The target is cytochrome b-c1 complex subunit 7 from Oomycota.

Target sequence: MSKLIAKVAALYRKKVGESLTQYGLKYDDVLVDTPEVVTALSWLKKKDYLGRTRRIARAADCGLKRSYLTEELQQVQRPFDNYLYEKVQEAEKLQVERDALTKW

Starting minibinder sequence: NPIALIAIYQYLRQLLAIYERRRRDDDDDDDDDDDDDDDDDDDAAKIPLIRAMLRGMEPRVERAYHDIHFFHFLNQ

Modelled complex:
């Protein structure tokens, strides 16, 4: 049962990765804007934040034109280069700690 | 395509933030540059339009986020 769910999840991750590659996005570019994600974004170095901004603008252009990146550009994409994940985890930890302190 | 939808949504949010920042700054010195090519008027008119587009997109964007992240959660 859990092995079947894991196989479906892996197949879906592959499909998501292909779509991210077609638009030149990273998985962490499309995270839900929870307060923890917003906090993690505020901790990015300027070059990383600017890179995210540029990737989103390029992907929006592709989406509006109903086009994809060129095959040459798709081949160099790293869609699962999860540059924000550790910062999101740290932001979640701080929020749990902050919530515990404010409930006394 | 759920990823294209999210990209457009996030881009509109970035653009809205830029226009809202410009509106605040224009309140401080809004008479020093009188270029009448309608860019300033277009910026102010664009804020309510962009907000309406974002509100209209939100149910579809929320579904798109769920679709993309659901199996990532299960694959942990």
């Amino acid at each position: 049962m859990s092995k079947l769910i894991a196989k479906v999840a892996a197949l879906y991750r592959k499909k998501v990765g292909e779509s991210l590659t077609q638009y030149g996005l990273k998985y962490d570019d499309v995270l839900v804007d929870t307060p923890e994600v917003v906090t993690a974004l505020s901790w990015l170095k300027k070059k990383d934040y600017l890179g995210r901004t540029r990737r989103i603008a390029r992907a929006a252009d592709c989406g509006l034109k109903r086009s994809y990146l060129t095959e040459e550009l798709q081949q160099v994409q790293r869609p699962f280069d999860n540059y924000l994940y550790e910062k999101v985890q740290e932001a979640e930890k701080l929020q749990v700690e902050r919530d515990a302190l404010t409930k006394w | 395509n759920p990823i294209a939808l999210i990209a457009i949504y996030q881009y509109l949010r970035q653009l809205l933030a830029i226009y809202e920042r410009r509106r605040r700054d224009d309140d401080d010195d809004d008479d020093d540059d009188d270029d009448d090519d309608d860019d300033d008027d277009d910026d102010a008119a664009k804020i309510p339009l962009i907000r309406a587009m974002l509100r209209g997109m939100e149910p579809r964007v929320e579904r798109a986020y769920h679709d993309i992240h659901f199996f990532h959660f299960l694959n942990q």

All structures and binding outcomes here are computer predictions, not measurements.

## Y11I

The binder's Y11, in its first helix, lies against the target's A57 and A60. What happens when Y11I replaces the ring with a branched side chain?

The mutant is predicted to bind far more weakly, and it cannot be placed reliably on the target. Alanines leave a shallow surface that a broad ring can cover, and the shorter isoleucine probably cannot.

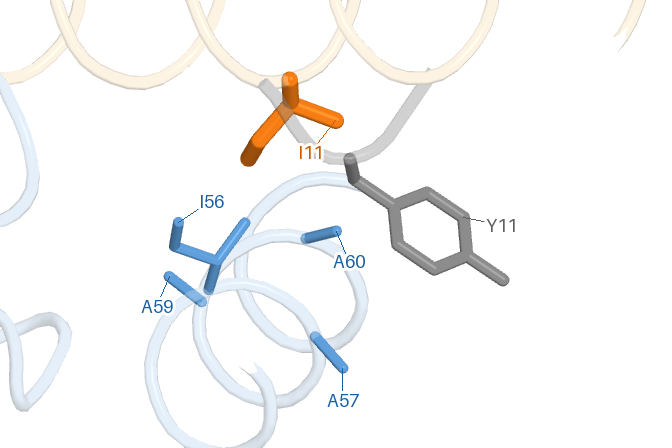
Y11I near target I56, A57, A59 and A60, with the old side chain gray, the new one orange and the target's residues blue. Here and below, any dashes link polar atoms that lie close in one sampled model; the text counts only contacts that most of the models share.

## A7L

One turn earlier, the binder's A7 touches target A59. How does the larger side chain of A7L fare?

The modelled interface deteriorates sharply, leaving no dependable binding position. An alanine facing another alanine suggests a close approach between helices, with too little room for leucine.

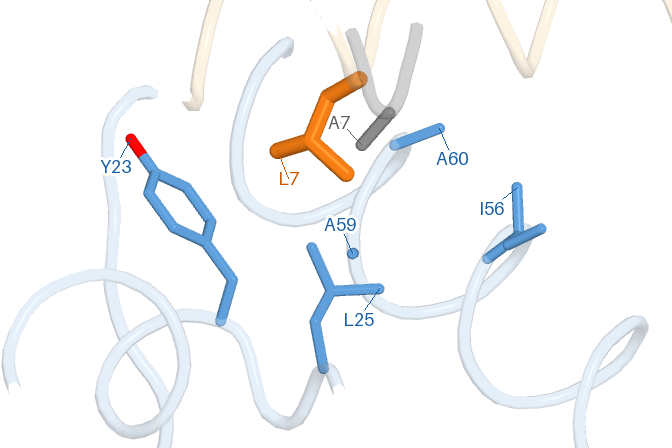
A7L beside target Y23, L25, I56, A59 and A60.

## N75Q

Near the end of the binder's second helix, N75 rests on target A9. What does lengthening it with N75Q do?

Predicted binding is essentially unchanged, and N75 stays. Glutamine makes the same contact with A9, so this position seems to tolerate either amide.

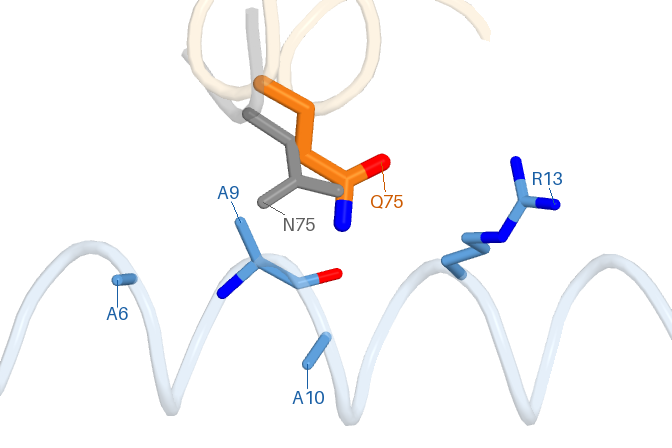
N75Q beside target A6, A9, A10 and R13.

## N1L

The binder's N1, in the loop before the first helix, only grazes target S19 and Y23. What is the effect of the hydrophobic substitution N1L?

It is predicted to impair binding, and the mutant's placement becomes uncertain. Such light contacts do not explain the loss, though leucine may be ill suited to a chain end that is probably exposed.

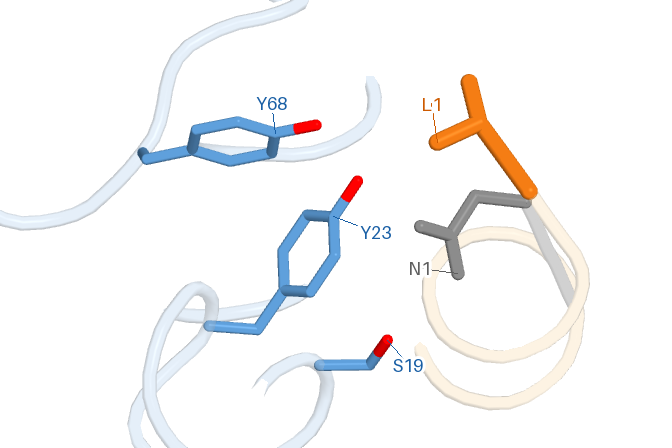
N1L beside target S19, Y23 and Y68.

## H69Y

In the second helix, the binder's H69 sits against target Y27, V30 and L31, hydrogen bonding to Y27 and to the backbone of V30. How does H69Y compare?

The modelled interaction gets weaker, with no clear docking arrangement. Histidine's compact ring can both donate and accept hydrogen bonds, and the longer tyrosine probably cannot reproduce that geometry.

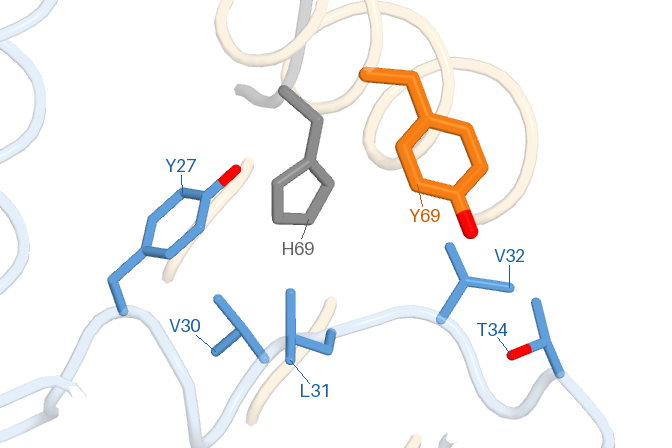
H69Y beside target Y27, V30, L31, V32 and T34.

## R13S

The binder's R13 leans on target D33 and forms a salt bridge with it. What follows from R13S?

This mutant is predicted to bind more weakly. Serine keeps no consistent contact with the target. It is short and uncharged, so the lost pairing with the aspartate is the likely cause.

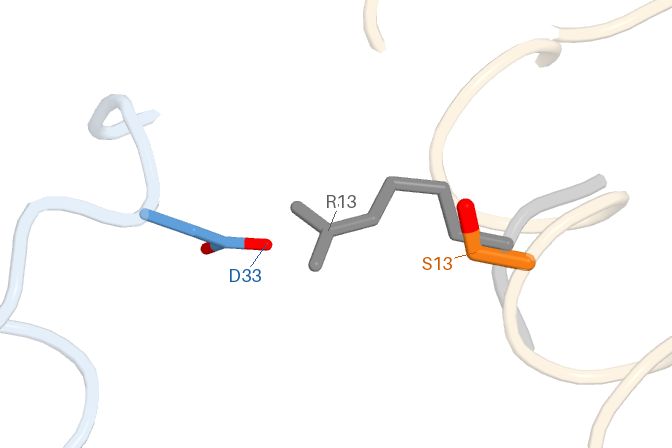
R13S beside target D33.

## N1S

Binder N1 brushes target S19 and Y23. What happens with the smaller polar residue of N1S?

The modelled interface improves, and this mutant becomes the working design. Serine touches the same residues just as lightly. Elsewhere, binder R13 no longer lies snugly on target D33, nor binder H72 on target Y27, so the contacts do not account for the gain. Serine often caps the start of a helix well, which might explain why it does better than leucine.

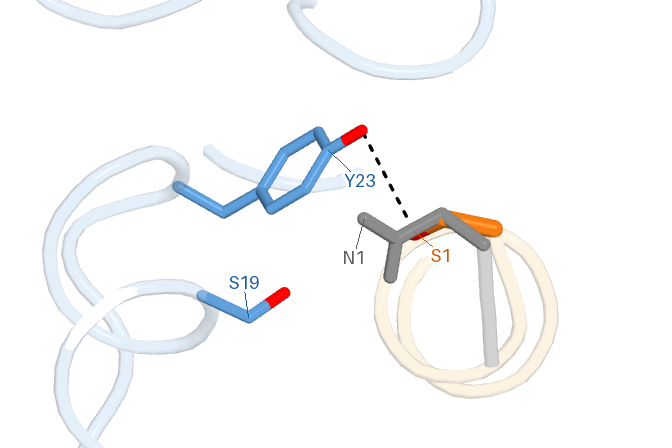
N1S beside target S19 and Y23.

## S1Y, I3A and Y65F

In the working design, S1 skims target S19 and Y23, I3 nestles against target S19, L20 and Y23, and Y65 meets target L31 and V32. How do S1Y, I3A and Y65F act together?

The combination is predicted to impair binding severely, and no trustworthy complex emerges. Shrinking I3 removes hydrophobic bulk, S1Y puts a large ring at the chain end, and Y65F removes a hydroxyl. Any of them could contribute.

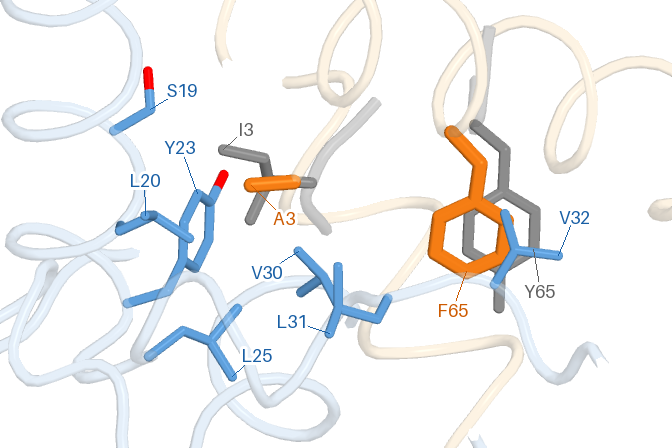
Y65F and I3A with target S19, L20, Y23, L25, V30, L31 and V32.

## I8P

The binder's I8, within the first helix, fits against target A60, G63 and L64. What does I8P do?

The modelled interaction gets much weaker, and the binder finds no settled position. Proline lacks the backbone hydrogen that a helix needs, so it probably distorts the helix while also giving up isoleucine's hydrophobic reach.

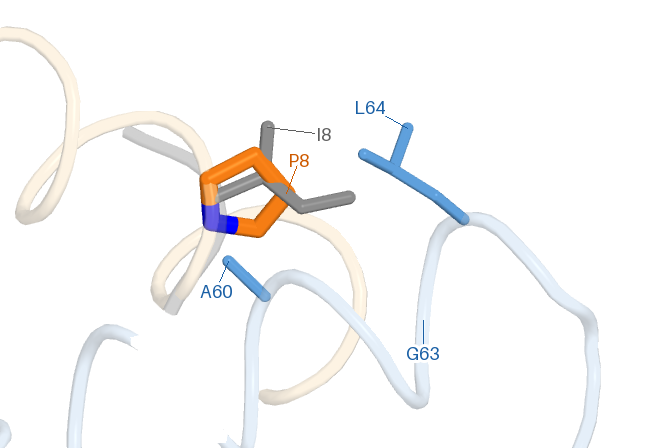
I8P beside target A60, G63 and L64.

## S1L, Q10S and F71H

Binder S1 lightly touches target S19 and Y23. Binder Q10 hydrogen bonds to target D33 and rests on I56, while binder F71 covers target V8, A9 and Y12. What comes of combining S1L, Q10S and F71H?

Far weaker binding is predicted, with no reliable placement. Leucine at position 1 has already been unfavorable alone, and serine at position 10 is probably too short to span D33 and I56. The part played by F71H cannot be separated out.

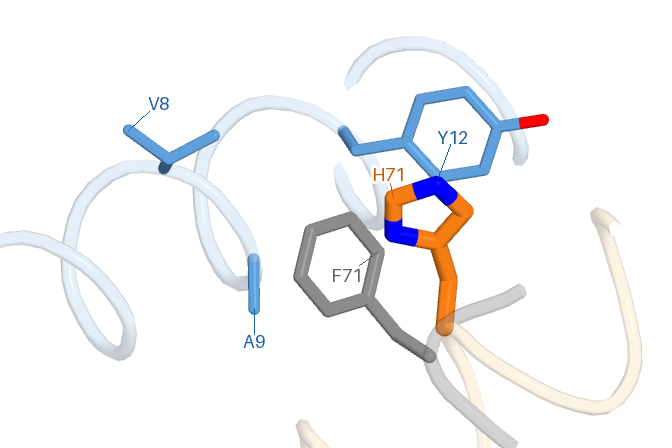
F71H beside target V8, A9 and Y12.

## Q14S

The binder's Q14 lies along target T53 and I56. How does the interface respond to Q14S?

It deteriorates greatly in the model. Serine makes no lasting target contact, and binder Q10 loses its hydrogen bond to target D33, although binder I68 gains contact with target Y27. Glutamine's length probably both fills space and steadies the neighboring interactions.

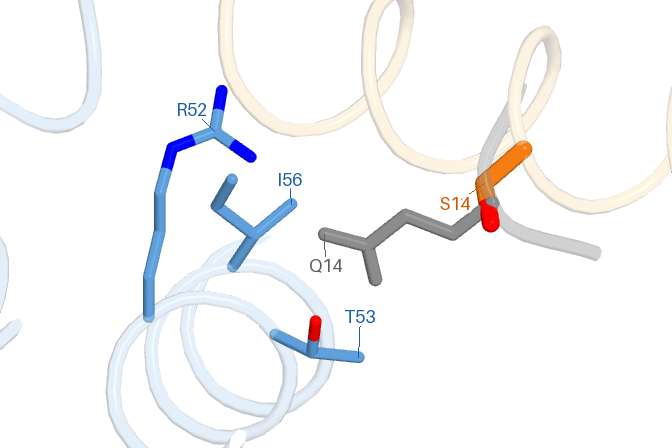
Q14S beside target R52, T53 and I56.

## Q10L

Binder Q10 offers a hydrogen bond to target D33 and contacts I56. What happens when Q10L makes this position nonpolar?

The mutant is predicted to bind more tightly, and L10 joins S1 in the working design. Leucine gives up the hydrogen bond but touches both V30 and I56 of the target, while binder H69 stops resting on V30. Bridging these hydrophobic residues appears to be worth more than the polar contact.

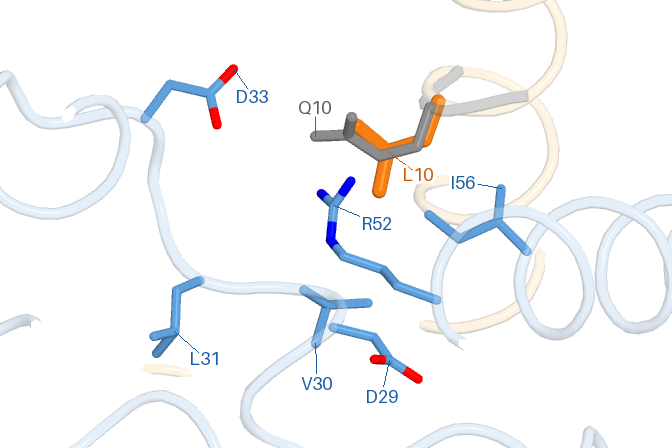
Q10L among target D29, V30, L31, D33, R52 and I56.

## F71Y

In the working design, F71 now sits against the target's Y12 and R13. What does adding a hydroxyl through F71Y change?

The modelled interaction is about as strong as before, so F71 stays. Tyrosine keeps these contacts and adds a hydrogen bond to target R13. That bond may merely replace one with water, bringing little net benefit.

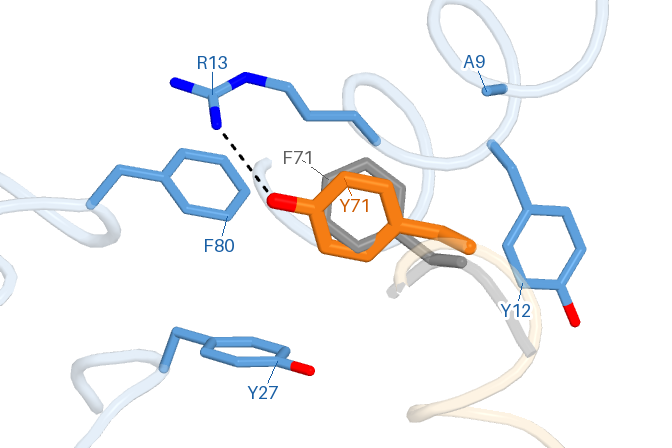
F71Y beside target A9, Y12, R13, Y27 and F80.

## F71W

Binder F71 contacts target Y12 and R13. How does the larger ring system of F71W fare there?

Predicted binding holds roughly level, and the mutation is not kept. Tryptophan stays on target Y12 and exchanges R13 for A9. The site seems open enough to accept different rings without rewarding extra size.

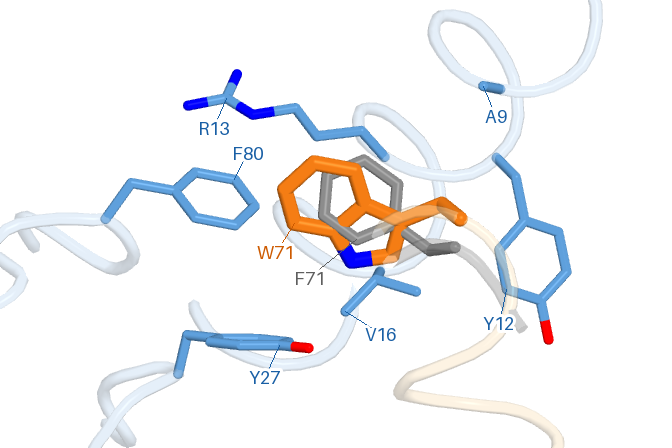
F71W beside target A9, Y12, R13, V16, Y27 and F80.

## A7I

Binder A7 faces target A59. What is the outcome of A7I, which branches next to the backbone?

The mutation is predicted to impair binding drastically, and the mutant's position on the target is unresolved. As with leucine, the likely problem is too much bulk where the helices come close.

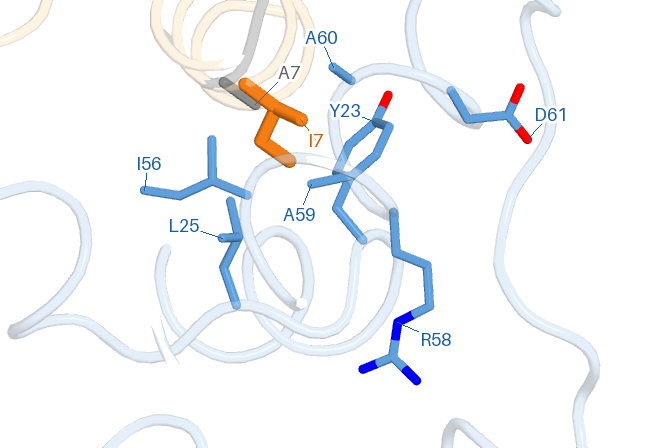
A7I, laid onto the earlier design's pose, near target Y23, L25, I56, A59 and A60.

## A4E, I68V and H69F

Binder A4 touches target Y23, and binder I68 touches target Y27. Binder H69 hydrogen bonds to that Y27 and lies against it and L31. What do A4E, I68V and H69F do in combination?

The modelled interface deteriorates markedly. E4 keeps target Y23, reaches G63 and forms a salt bridge with R66. V68 leaves target Y27 and makes a backbone hydrogen bond to Y12, while F69 retains only L31. Binder Y65 gains a hydrogen bond to the backbone of target V30, but binder S1 and I8 lose target Y23 and L64, respectively.

Losing the hold on Y27 is a plausible cause and agrees with H69Y, though no mutation is isolated here. A new salt bridge does not guarantee a better design.

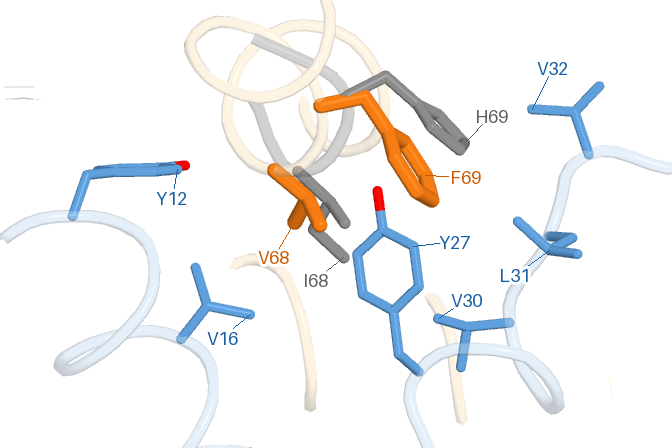
H69F and I68V with target Y12, V16, Y27, V30, L31 and V32.

## A7T

Binder A7 contacts target A59 through a lone methyl group. How does the modestly larger, polar residue of A7T perform?

This mutant is predicted to bind much more weakly and has no well-defined placement. Leucine, isoleucine and threonine differ in polarity and shape, but all are bigger than alanine, which points to a tight size limit.

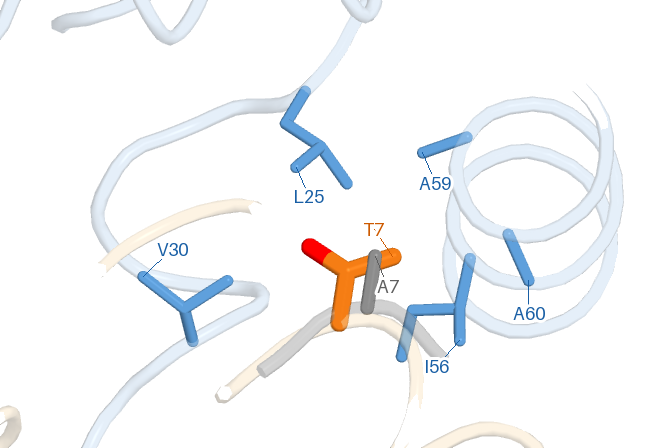
A7T beside target L25, V30, I56, A59 and A60.

## A4V, Q14M and F71W

Binder A4 meets target Y23, Q14 meets target T53 and I56, and F71 meets target Y12 and R13. What results from A4V, Q14M and F71W together?

The modelled interaction gets weaker. V4 touches target Y23 and G63, M14 keeps T53 and I56, and W71 covers V8, A9 and Y12. Binder I68 picks up target Y12, and binder N75 reaches target R13 and hydrogen bonds to the backbone of A9. However, binder S1 loses target Y23, A7 loses target A59, and D67 loses its backbone hydrogen bond to target Y12.

Because F71W alone changes little, suspicion falls on the other mutations. Valine might push the first helix away from the target, but Q14M cannot be ruled out.

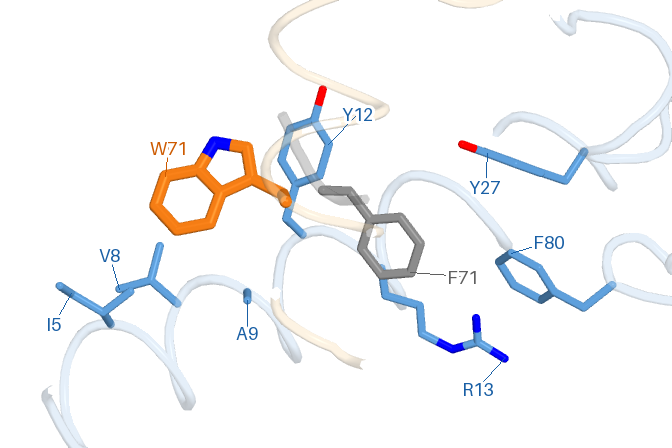
F71W beside target I5, V8, A9, Y12, R13, Y27 and F80.

## L10K, F71H and H72D

Binder L10 spans target V30 and I56, F71 rests on target Y12 and R13, and H72 only grazes target Y27. What happens with L10K, F71H and H72D?

The mutant is predicted to bind more tightly, and all three mutations enter the working design. K10 keeps target V30 and I56, adds D29, hydrogen bonds to the backbone of L31 and forms a salt bridge with D33, despite the like charge of R52 nearby. H71 contacts target A9, Y12, R13 and Y27. D72 hydrogen bonds to target Y27, and binder F70 comes to rest on target Y12.

Lysine's hydrocarbon stem may do leucine's job while its charged tip finds polar partners. Still, the gain belongs to the set, since none of these mutations is tested alone.

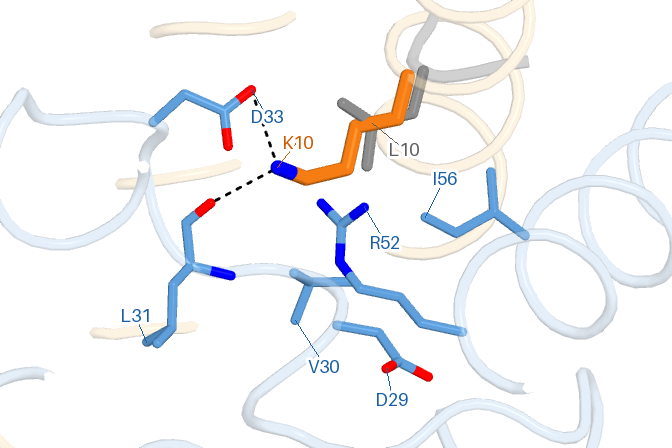
L10K among target D29, V30, L31, D33, R52 and I56.

## The best design

The L10K, F71H and H72D mutant is the best overall. It differs from the start by N1S, Q10K, F71H and H72D, has a confidently modelled interface, and is predicted to bind far more tightly than the starting design.

Its sequence is: SPIALIAIYKYLRQLLAIYERRRRDDDDDDDDDDDDDDDDDDDAAKIPLIRAMLRGMEPRVERAYHDIHFHDFLNQ

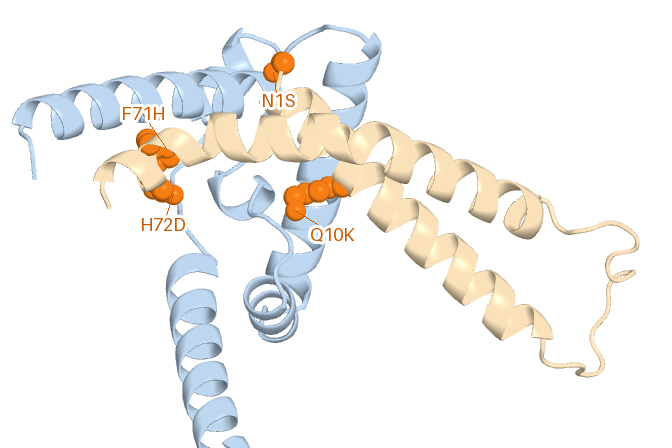
The whole final complex, with the target pale blue, the binder pale orange and the side chains that differ from the start as orange spheres.

## What this target wants

Along the binder's first helix, the predictions favor a close fit to the target's alanine-rich surface: alanine at 7 opposite target A59, a hydrophobic, helix-compatible residue such as isoleucine at 8, and tyrosine's broad ring at 11 over target A57 and A60. They also favor reach. Position 10 does best spanning target V30 and I56, with leucine or, in combination, lysine. Arginine at 13 pairs with target D33, and glutamine at 14 extends to target T53 and I56. Serine is preferred at the chain's start. Binder I3 and A4, by target Y23, are sensible to keep, although they are changed only in combinations.

On the second helix, the predictions favor histidine at 69, hydrogen bonding to target Y27 and the V30 backbone. Position 71 accepts several rings against target Y12, and the best design pairs histidine there with an aspartate at 72 that bonds to target Y27. Position 75 takes either amide.

The predictions disfavor anything larger than alanine at 7, proline at 8, isoleucine at 11, serine at 13 or 14, leucine at 1, and a bigger ring at 69.